Engineer: The target is a bacterial PqqD family protein: MSTPNEAPSLETAYRPRAELQSTVMEGEAVIVDLKSNLYFTLNATGTLVWETLERGAPLREAVARLQEHFEVTEAQARADVESLAKELLSSGLIHPRAD

The starting nanobody, numbered sequentially along its chain, is: QVQLQESGGGTVQPGGSLKLSCSAAPELFSSLKKNGWFRQAPGQEREFVAGITSNGALSYYADSVKGRFTISRDNAMNAVYLQMNSVKAEDTAVYYCAARDPLDRRRDPAGAKYWGQGTQVTVSS

The two are predicted to dock like this:
């Protein structure tokens, strides 16, 4: 049974939705989505991923950045990045970058 | 069979703090995709308060509690917490712990939810 949901690709660059307002407070990102009236926070690893996406870099760079800053295996960092990207996509916070 | 259990409710003064806990059996806890808190005041519909992903990387909140409440997850303790700070009279409600069904067989991602029995929070002088 195939899943129709879009899976994140490590080669794809994703971008935050333009209408979001975000800032980093004490090492953790805070995101305000005025359209949904929801307020999101990211922990330290999630914030590093988010900052990579804000630069327009592909997800594989987020994996590398996690390994540079945390004691994690490549497999664990890949799993964490893929899981978070999926949650950000499903929450409407990011979209694939056109180029 | 599924059991979520809230604790930590009680009476608190306006401006005060309270910490709610939600626990589940370890097998259930590890399989849940998202955990959250809802609340219901008498005569009102149940409303969303806060949610957190299973790995804790992303948390989200209703606008009415932003900056005042913090959801957290402790996988070693198989628990989810709601830290309530700067409480207001309108925070008076029964607070329910909830989790999404990890099985998506009904194709509805907001489908079946697991709920606790509720814990009363009363904000009064």
């Amino acid at each position: 049974m195939s899943t129709p949901n879009e899976a994140p690709s490590l080669e794809t660059a994703y971008r935050p939705r333009a209408e979001l307002q975000s800032t980093v407070m004490e090492g953790e990102a805070v995101i305000v989505d005025l359209k949904s009236n929801l307020y999101f926070t990211l922990n330290a690893t999630g914030t590093l991923v988010w900052e990579t996406l804000e630069r327009g870099a592909p997800l594989r760079e987020a994996v590398a950045r996690l390994q540079e800053h945390f004691e994690v295996t490549e497999a664990q960092a890949r799993a964490d990045v893929e899981s978070l990207a999926k949650e950000l996509l499903s929450s409407g916070l990011i979209h694939p970058r056109a180029d | 069979q599924v059991q979520l259990q809230e604790s930590g409710g009680g009476t608190v003064q306006p401006g005060g703090s309270l910490k709610l806990s939600c626990s589940a059996a370890p097998e259930l806890f590890s399989s849940l995709k998202k955990n959250g808190w809802f609340r219901q005041a008498p005569g009102q519909e149940r409303e969303f308060v806060a949610g957190i992903t299973s790995n804790g990387a992303l948390s989200y909140y209703a606008d009415s509690v932003k900056g005042r409440f913090t959801i957290s997850r402790d996988n070693a303790m198989n628990a989810v917490y709601l830290q309530m700070n700067s409480v207001k009279a309108e925070d008076t409600a029964v607070y329910y712990c909830a989790a999404r069904d990890p099985l998506d067989r009904r194709r509805d991602p907001a489908g079946a939810k697991y709920w606790g029995q509720g814990t009363q929070v009363t904000v009064s002088s």

Analyst: All structures and binding effects here are predictions, and none is a measurement.

Engineer: The first step mutates the binder's CDR2 with G56D and Y60Q. Does that strengthen or weaken the complex?

Analyst: It is predicted to weaken it. Position 56 only grazes the target's N43 before and after, and Q60 rests on the target's F40 as the tyrosine did. These contacts don't explain the loss, and the starting sequence remains the working design.

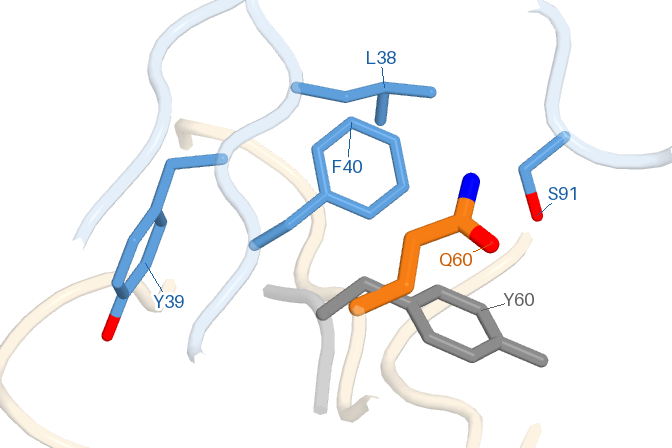
Y60Q near the target's L38, Y39 and F40, with the old side chain gray, the new one orange and target residues blue. These views use one predicted model apiece and draw its polar contacts as dashes; the description keeps to bonds found in a majority of the models.

Engineer: Does T53I, also in CDR2, help or hurt?

Analyst: It helps in the prediction, and joins the working design. Threonine lay against the target's helical E87, while isoleucine also reaches L84. Replacing a hydroxyl with hydrocarbon probably suits that leucine. In CDR3, the binder's R105 also gains packing and a hydrogen bond to the backbone of the target's S91.

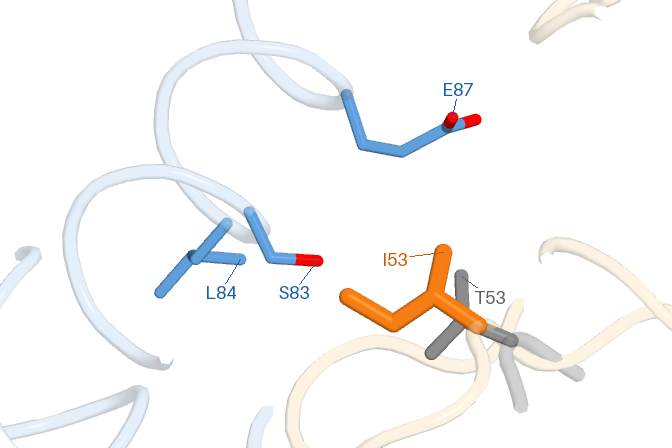
T53I beside the target's S83, L84 and E87.

Engineer: With A57M in CDR2 and R105K in CDR3, does the binder hold on more tightly?

Analyst: The predictions say yes, so both are carried forward. Alanine touched the target's L84 and made a backbone hydrogen bond with N43. Methionine keeps both and packs against N43, T45, G46 and D80 too. K105 gives up arginine's contacts with the target's S90 and S91, only brushing N5. The long, flexible methionine fitting between two helices is the likelier cause, though the mutations come together.

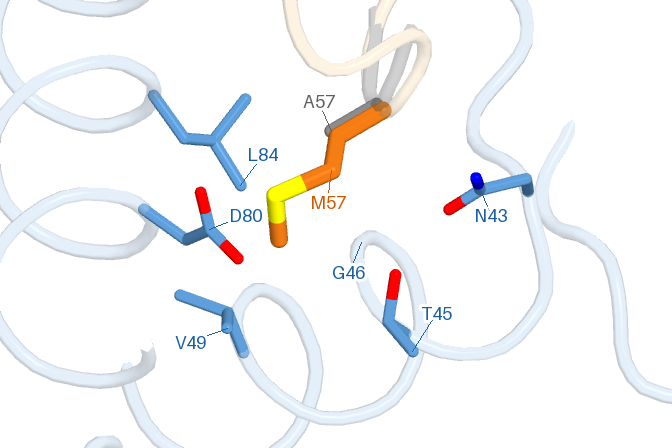
A57M among the target's N43, T45, G46, D80 and L84.

Engineer: True or false: Y60G makes it a weaker binder.

Analyst: False; predicted binding barely shifts. Tyrosine leaned on the target's F40, and glycine hardly reaches F40 or Y39. The aromatic ring appears dispensable, but the working design is unchanged.

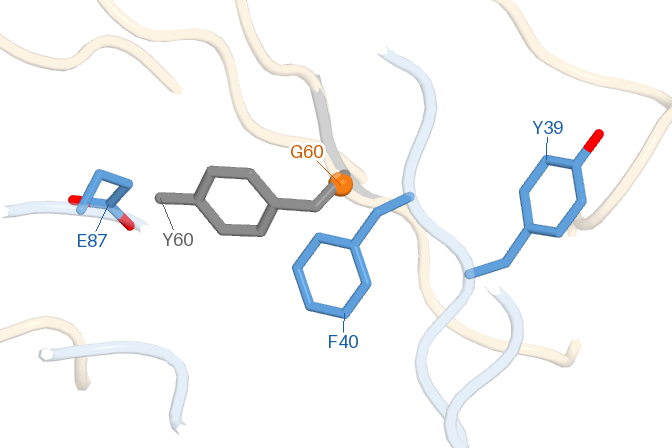
Y60G near the target's Y39 and F40.

Engineer: How does S59A, in CDR2, look for binding?

Analyst: Unremarkable, with computed binding about the same, so serine stays. Either residue pairs with T41 on the target's strand through a backbone hydrogen bond, which needs no side-chain hydroxyl.

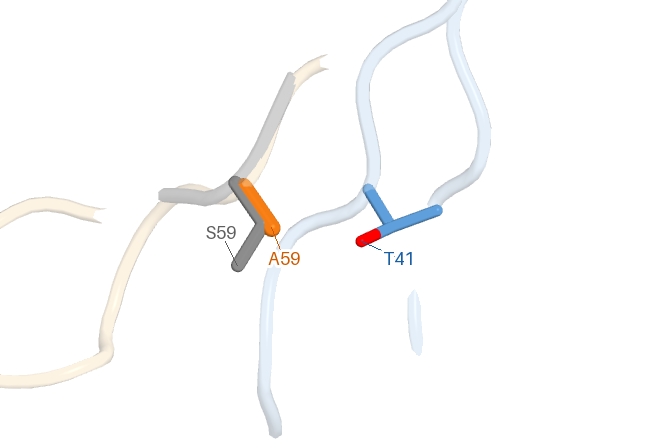
S59A next to the target's T41.

Engineer: Is a variant with S59G and Y60R likely to gain or lose affinity?

Analyst: It is expected to lose affinity, and is dropped. G59 still bonds to the target's T41, and R60 still meets F40. The binder's Y61 gains contact with T41, but three others are lost: K34 packing on the target's E87, F48 packing on L38, and D63's backbone bond to N37. Glycine's flexibility or arginine's charge might disturb the strand pairing, but this step can't separate them.

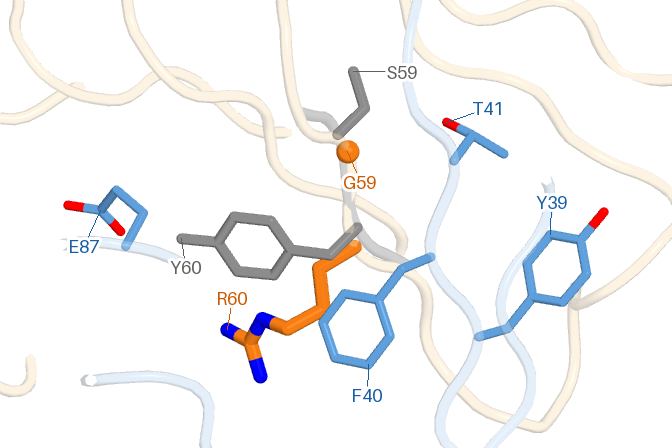
Y60R and S59G along the target's Y39, F40 and T41.

Engineer: Do G56R and L58I, both in CDR2, strengthen or weaken the complex?

Analyst: Neither, as modelled, so the working design stands. R56 keeps the hydrogen bond that glycine's backbone now makes to the target's N43. Leucine 58 sat against the target's F40, L42, L84, E87 and L88, and isoleucine keeps all but L88. The binder's M57 stops packing against N43. This largely hydrophobic patch seems to accept either isomer.

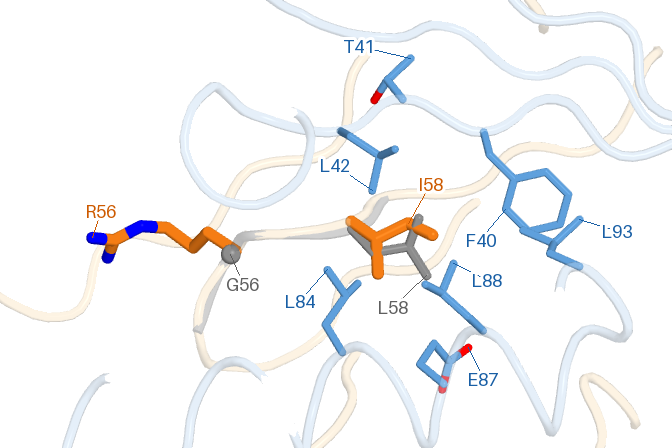
L58I and G56R, with the target's F40, L42, L84, E87 and L88.

Engineer: Does I53M with R106M, in CDR3, help or hurt?

Analyst: Neither, by prediction, and they aren't kept. M53 retains isoleucine's packing on the target's L84 and E87 and adds S83, so another nonpolar side chain apparently serves. The binder's N55 gains a hydrogen bond to S83, while M57 loses its packing on N43. Position 106 makes no lasting contact either way.

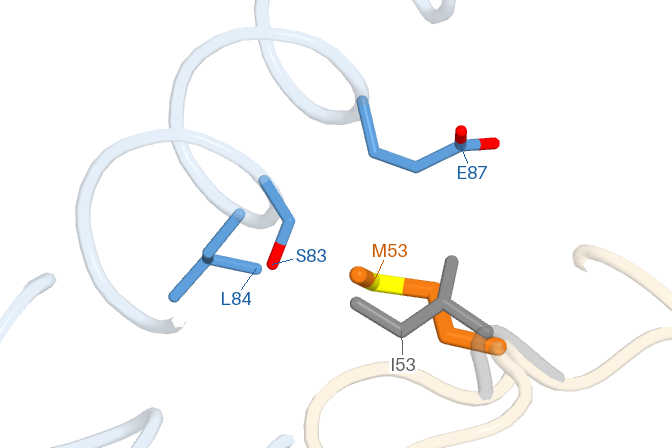
I53M against the target's S83, L84 and E87.

Engineer: Does the variant with N55H and M57Q, both in CDR2, hold on more tightly?

Analyst: No, its predicted grip loosens greatly, and it is discarded. N55 skimmed the target's D80 and S83, whereas histidine has no steady partner. Q57 keeps N43 and L84 but loses methionine's contacts with T45, G46 and D80. The binder's I53 and L58 also come off L84, and K34 stops packing on E87. A polar amide may fit poorly where methionine sat, though histidine could contribute.

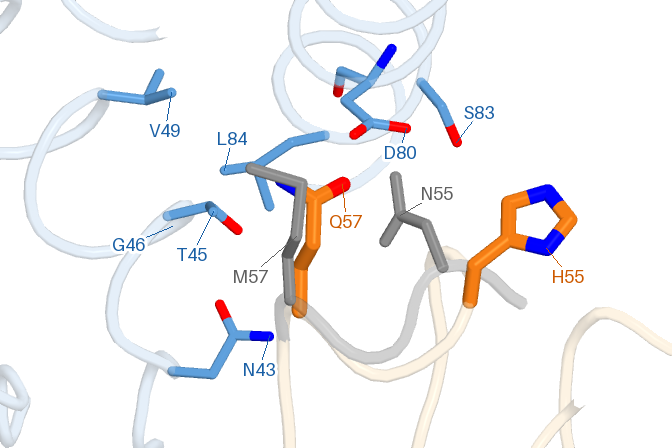
M57Q and N55H near the target's N43, T45, G46, D80, S83 and L84.

Engineer: True or false: S59Y makes it a weaker binder.

Analyst: True, and the predicted drop is large, so serine stays. Tyrosine keeps the backbone bond to the target's T41, packs against that residue and hydrogen-bonds to E28. However, the binder's Y61 loses its packing on the target's Y39, which D63 now contacts. Since alanine is tolerated, I infer that the bulky ring disturbs the fit along the strand.

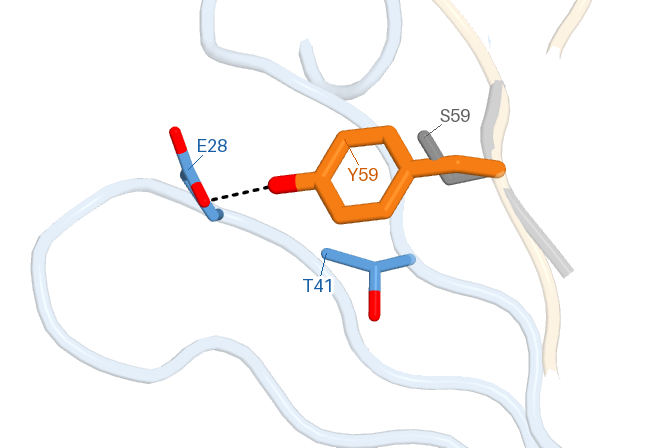
S59Y with the target's E28 and T41.

Engineer: How does R106T look for binding?

Analyst: Unremarkable, with predicted binding essentially unchanged. Neither arginine nor threonine has a steady contact with the target, which probably explains it. The working design keeps arginine.

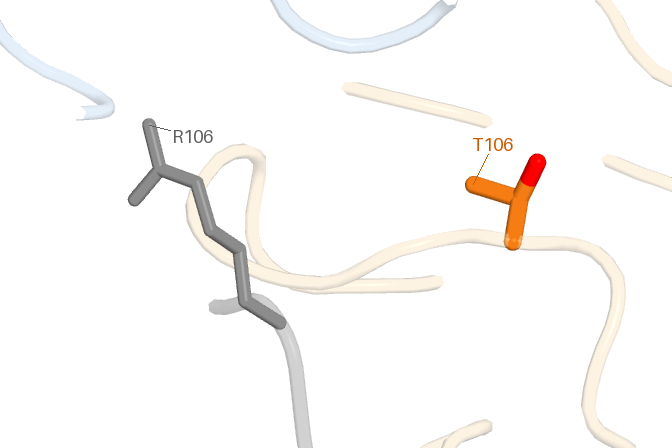
R106T, with the old binder laid onto the new pose and no target residue close enough to draw.

Engineer: Assess whether K34V, in CDR1, with M57F is likely to gain or lose affinity.

Analyst: It is expected to lose a great deal, so neither is adopted. Lysine packed against the target's E87 and formed a salt bridge with it, while uncharged valine scarcely reaches it. F57 keeps most of methionine's contacts but no longer packs on the target's N43. The missing charge pair, the rigid ring or both could be responsible.

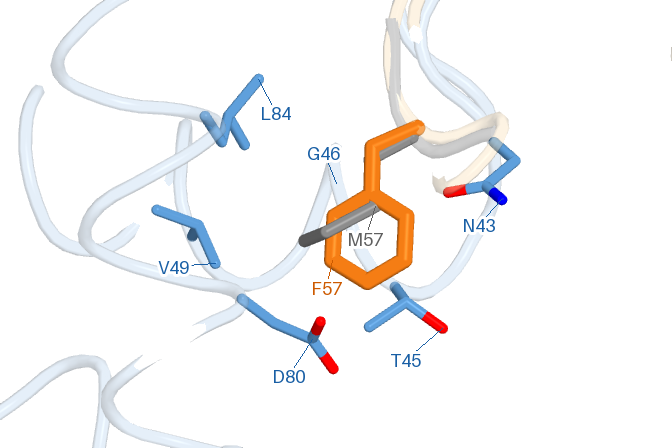
M57F among the target's N43, T45, G46, D80 and L84.

Engineer: Do I53K and R106L strengthen or weaken the complex?

Analyst: They weaken it in the prediction and are set aside. K53 still touches the target's E87 but loses L84, as does the binder's L58. Position 106 remains out of contact, so the likelier cause is a charge replacing hydrophobic packing. Lysine forms no salt bridge here despite the nearby glutamate.

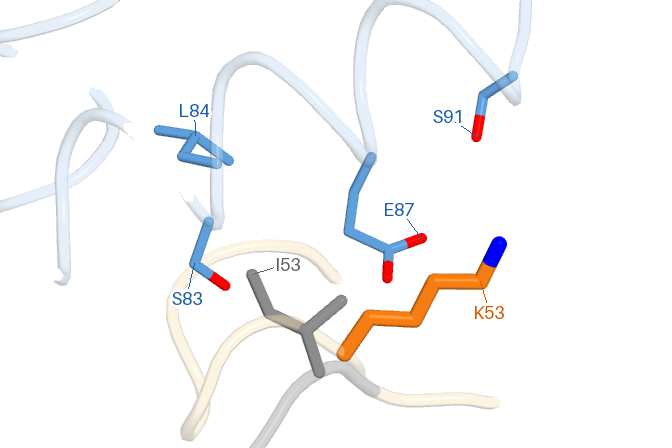
I53K near the target's S83, L84 and E87.

Engineer: Does K34L with M57F help or hurt?

Analyst: It hurts predicted binding badly, and the working design stays. Leucine loses lysine's hold on the target's E87 entirely, and a new salt bridge from the binder's R107 to E87 doesn't rescue the design. F57 lacks methionine's packing on the target's N43 and G46, and the binder's G56 loses its bond to N43. Both steps that replace K34 include M57F, so the blame can't be divided.

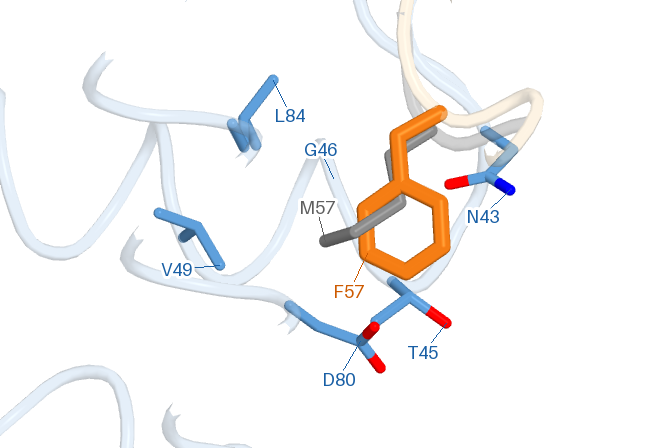
M57F beside the target's N43, T45, G46, D80 and L84.

Engineer: With M57K and R106Q, does it hold on more tightly?

Analyst: No, the modelled grip is far looser, so both are dropped. K57 retains much of methionine's packing and adds a hydrogen bond to the target's T45 and a salt bridge with D80. Q106, like arginine, has no stable contact. The contacts alone don't explain the drop, but stripping water from a charged group in this pocket may cost more than the new bonds repay.

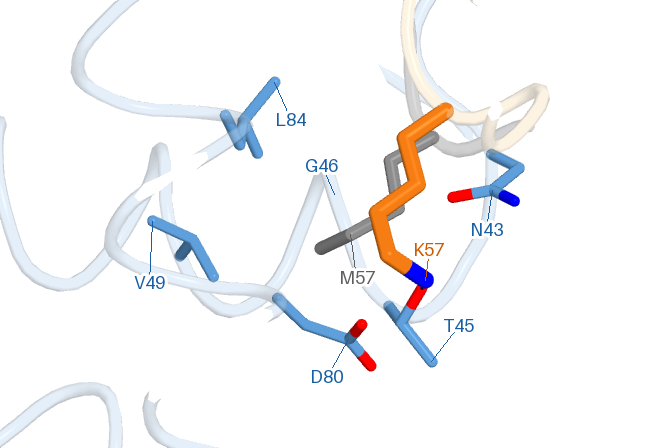
M57K among the target's T45, G46, D80 and L84.

Engineer: True or false: K33E, in CDR1, with Y60Q makes it a weaker binder.

Analyst: False; it is predicted to become stronger, and both enter the working design. K33 had no steady contact, whereas glutamate forms a salt bridge with the target's helical K86. The binder's R100, in CDR3, gains another with E87. Q60 rests on the target's F40 as tyrosine did. Y60Q also appeared in the weaker first step, so the charge reversal is the more plausible cause, though it is never tested alone.

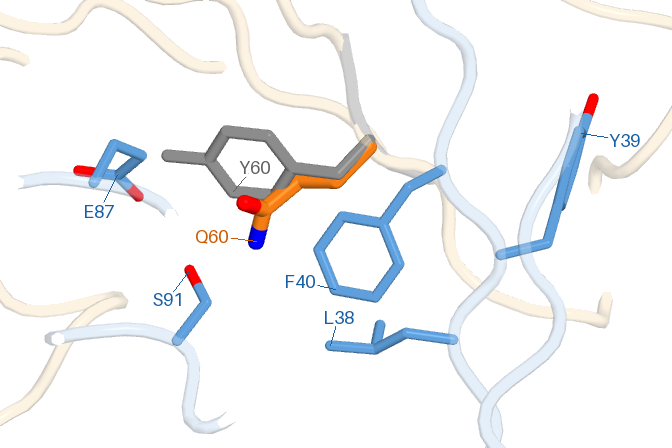
Y60Q near the target's L38, Y39 and F40.

Engineer: Which design is best overall?

Analyst: That last one, carrying K33E, T53I, A57M, Y60Q and R105K. Its interface is confidently modelled, and its predicted binding is far better than at the start: QVQLQESGGGTVQPGGSLKLSCSAAPELFSSLEKNGWFRQAPGQEREFVAGIISNGMLSQYADSVKGRFTISRDNAMNAVYLQMNSVKAEDTAVYYCAARDPLDKRRDPAGAKYWGQGTQVTVSS

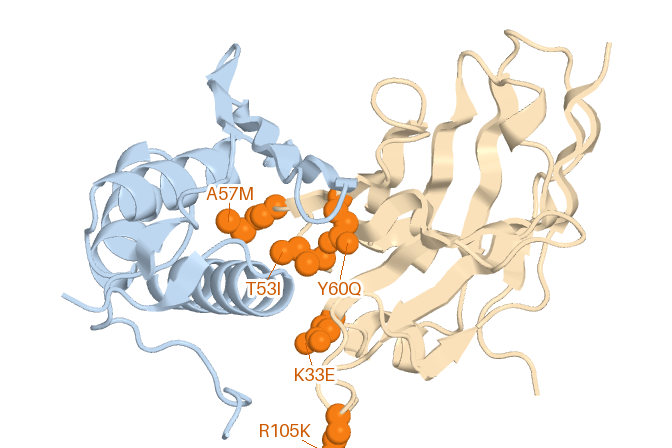
The final complex, with the target pale blue, the binder pale orange and side chains that differ from the start as orange spheres.

Engineer: What does this target want from a binder?

Analyst: The predictions favor backbone pairing of binder positions 57, 59, 61 and 63 with the target's N43, T41, Y39 and N37. Along that stretch, they favor a small serine or alanine at 59, while 60 needs no aromatic ring.

Against the target's helices, they favor nonpolar side chains around L84: isoleucine or methionine at 53, methionine at 57, and leucine or isoleucine at 58. Complementary charges complete the interface, with the binder's E33 facing the target's K86, and K34 and R100 facing E87. Position 106 seems to matter little.

They argue against tyrosine at 59 and, from paired mutations only, against lysine at 53, glutamine, lysine or phenylalanine at 57, and nonpolar replacements for K34. Extra hydrogen bonds or salt bridges don't ensure a predicted gain when the side chain suits its surroundings poorly.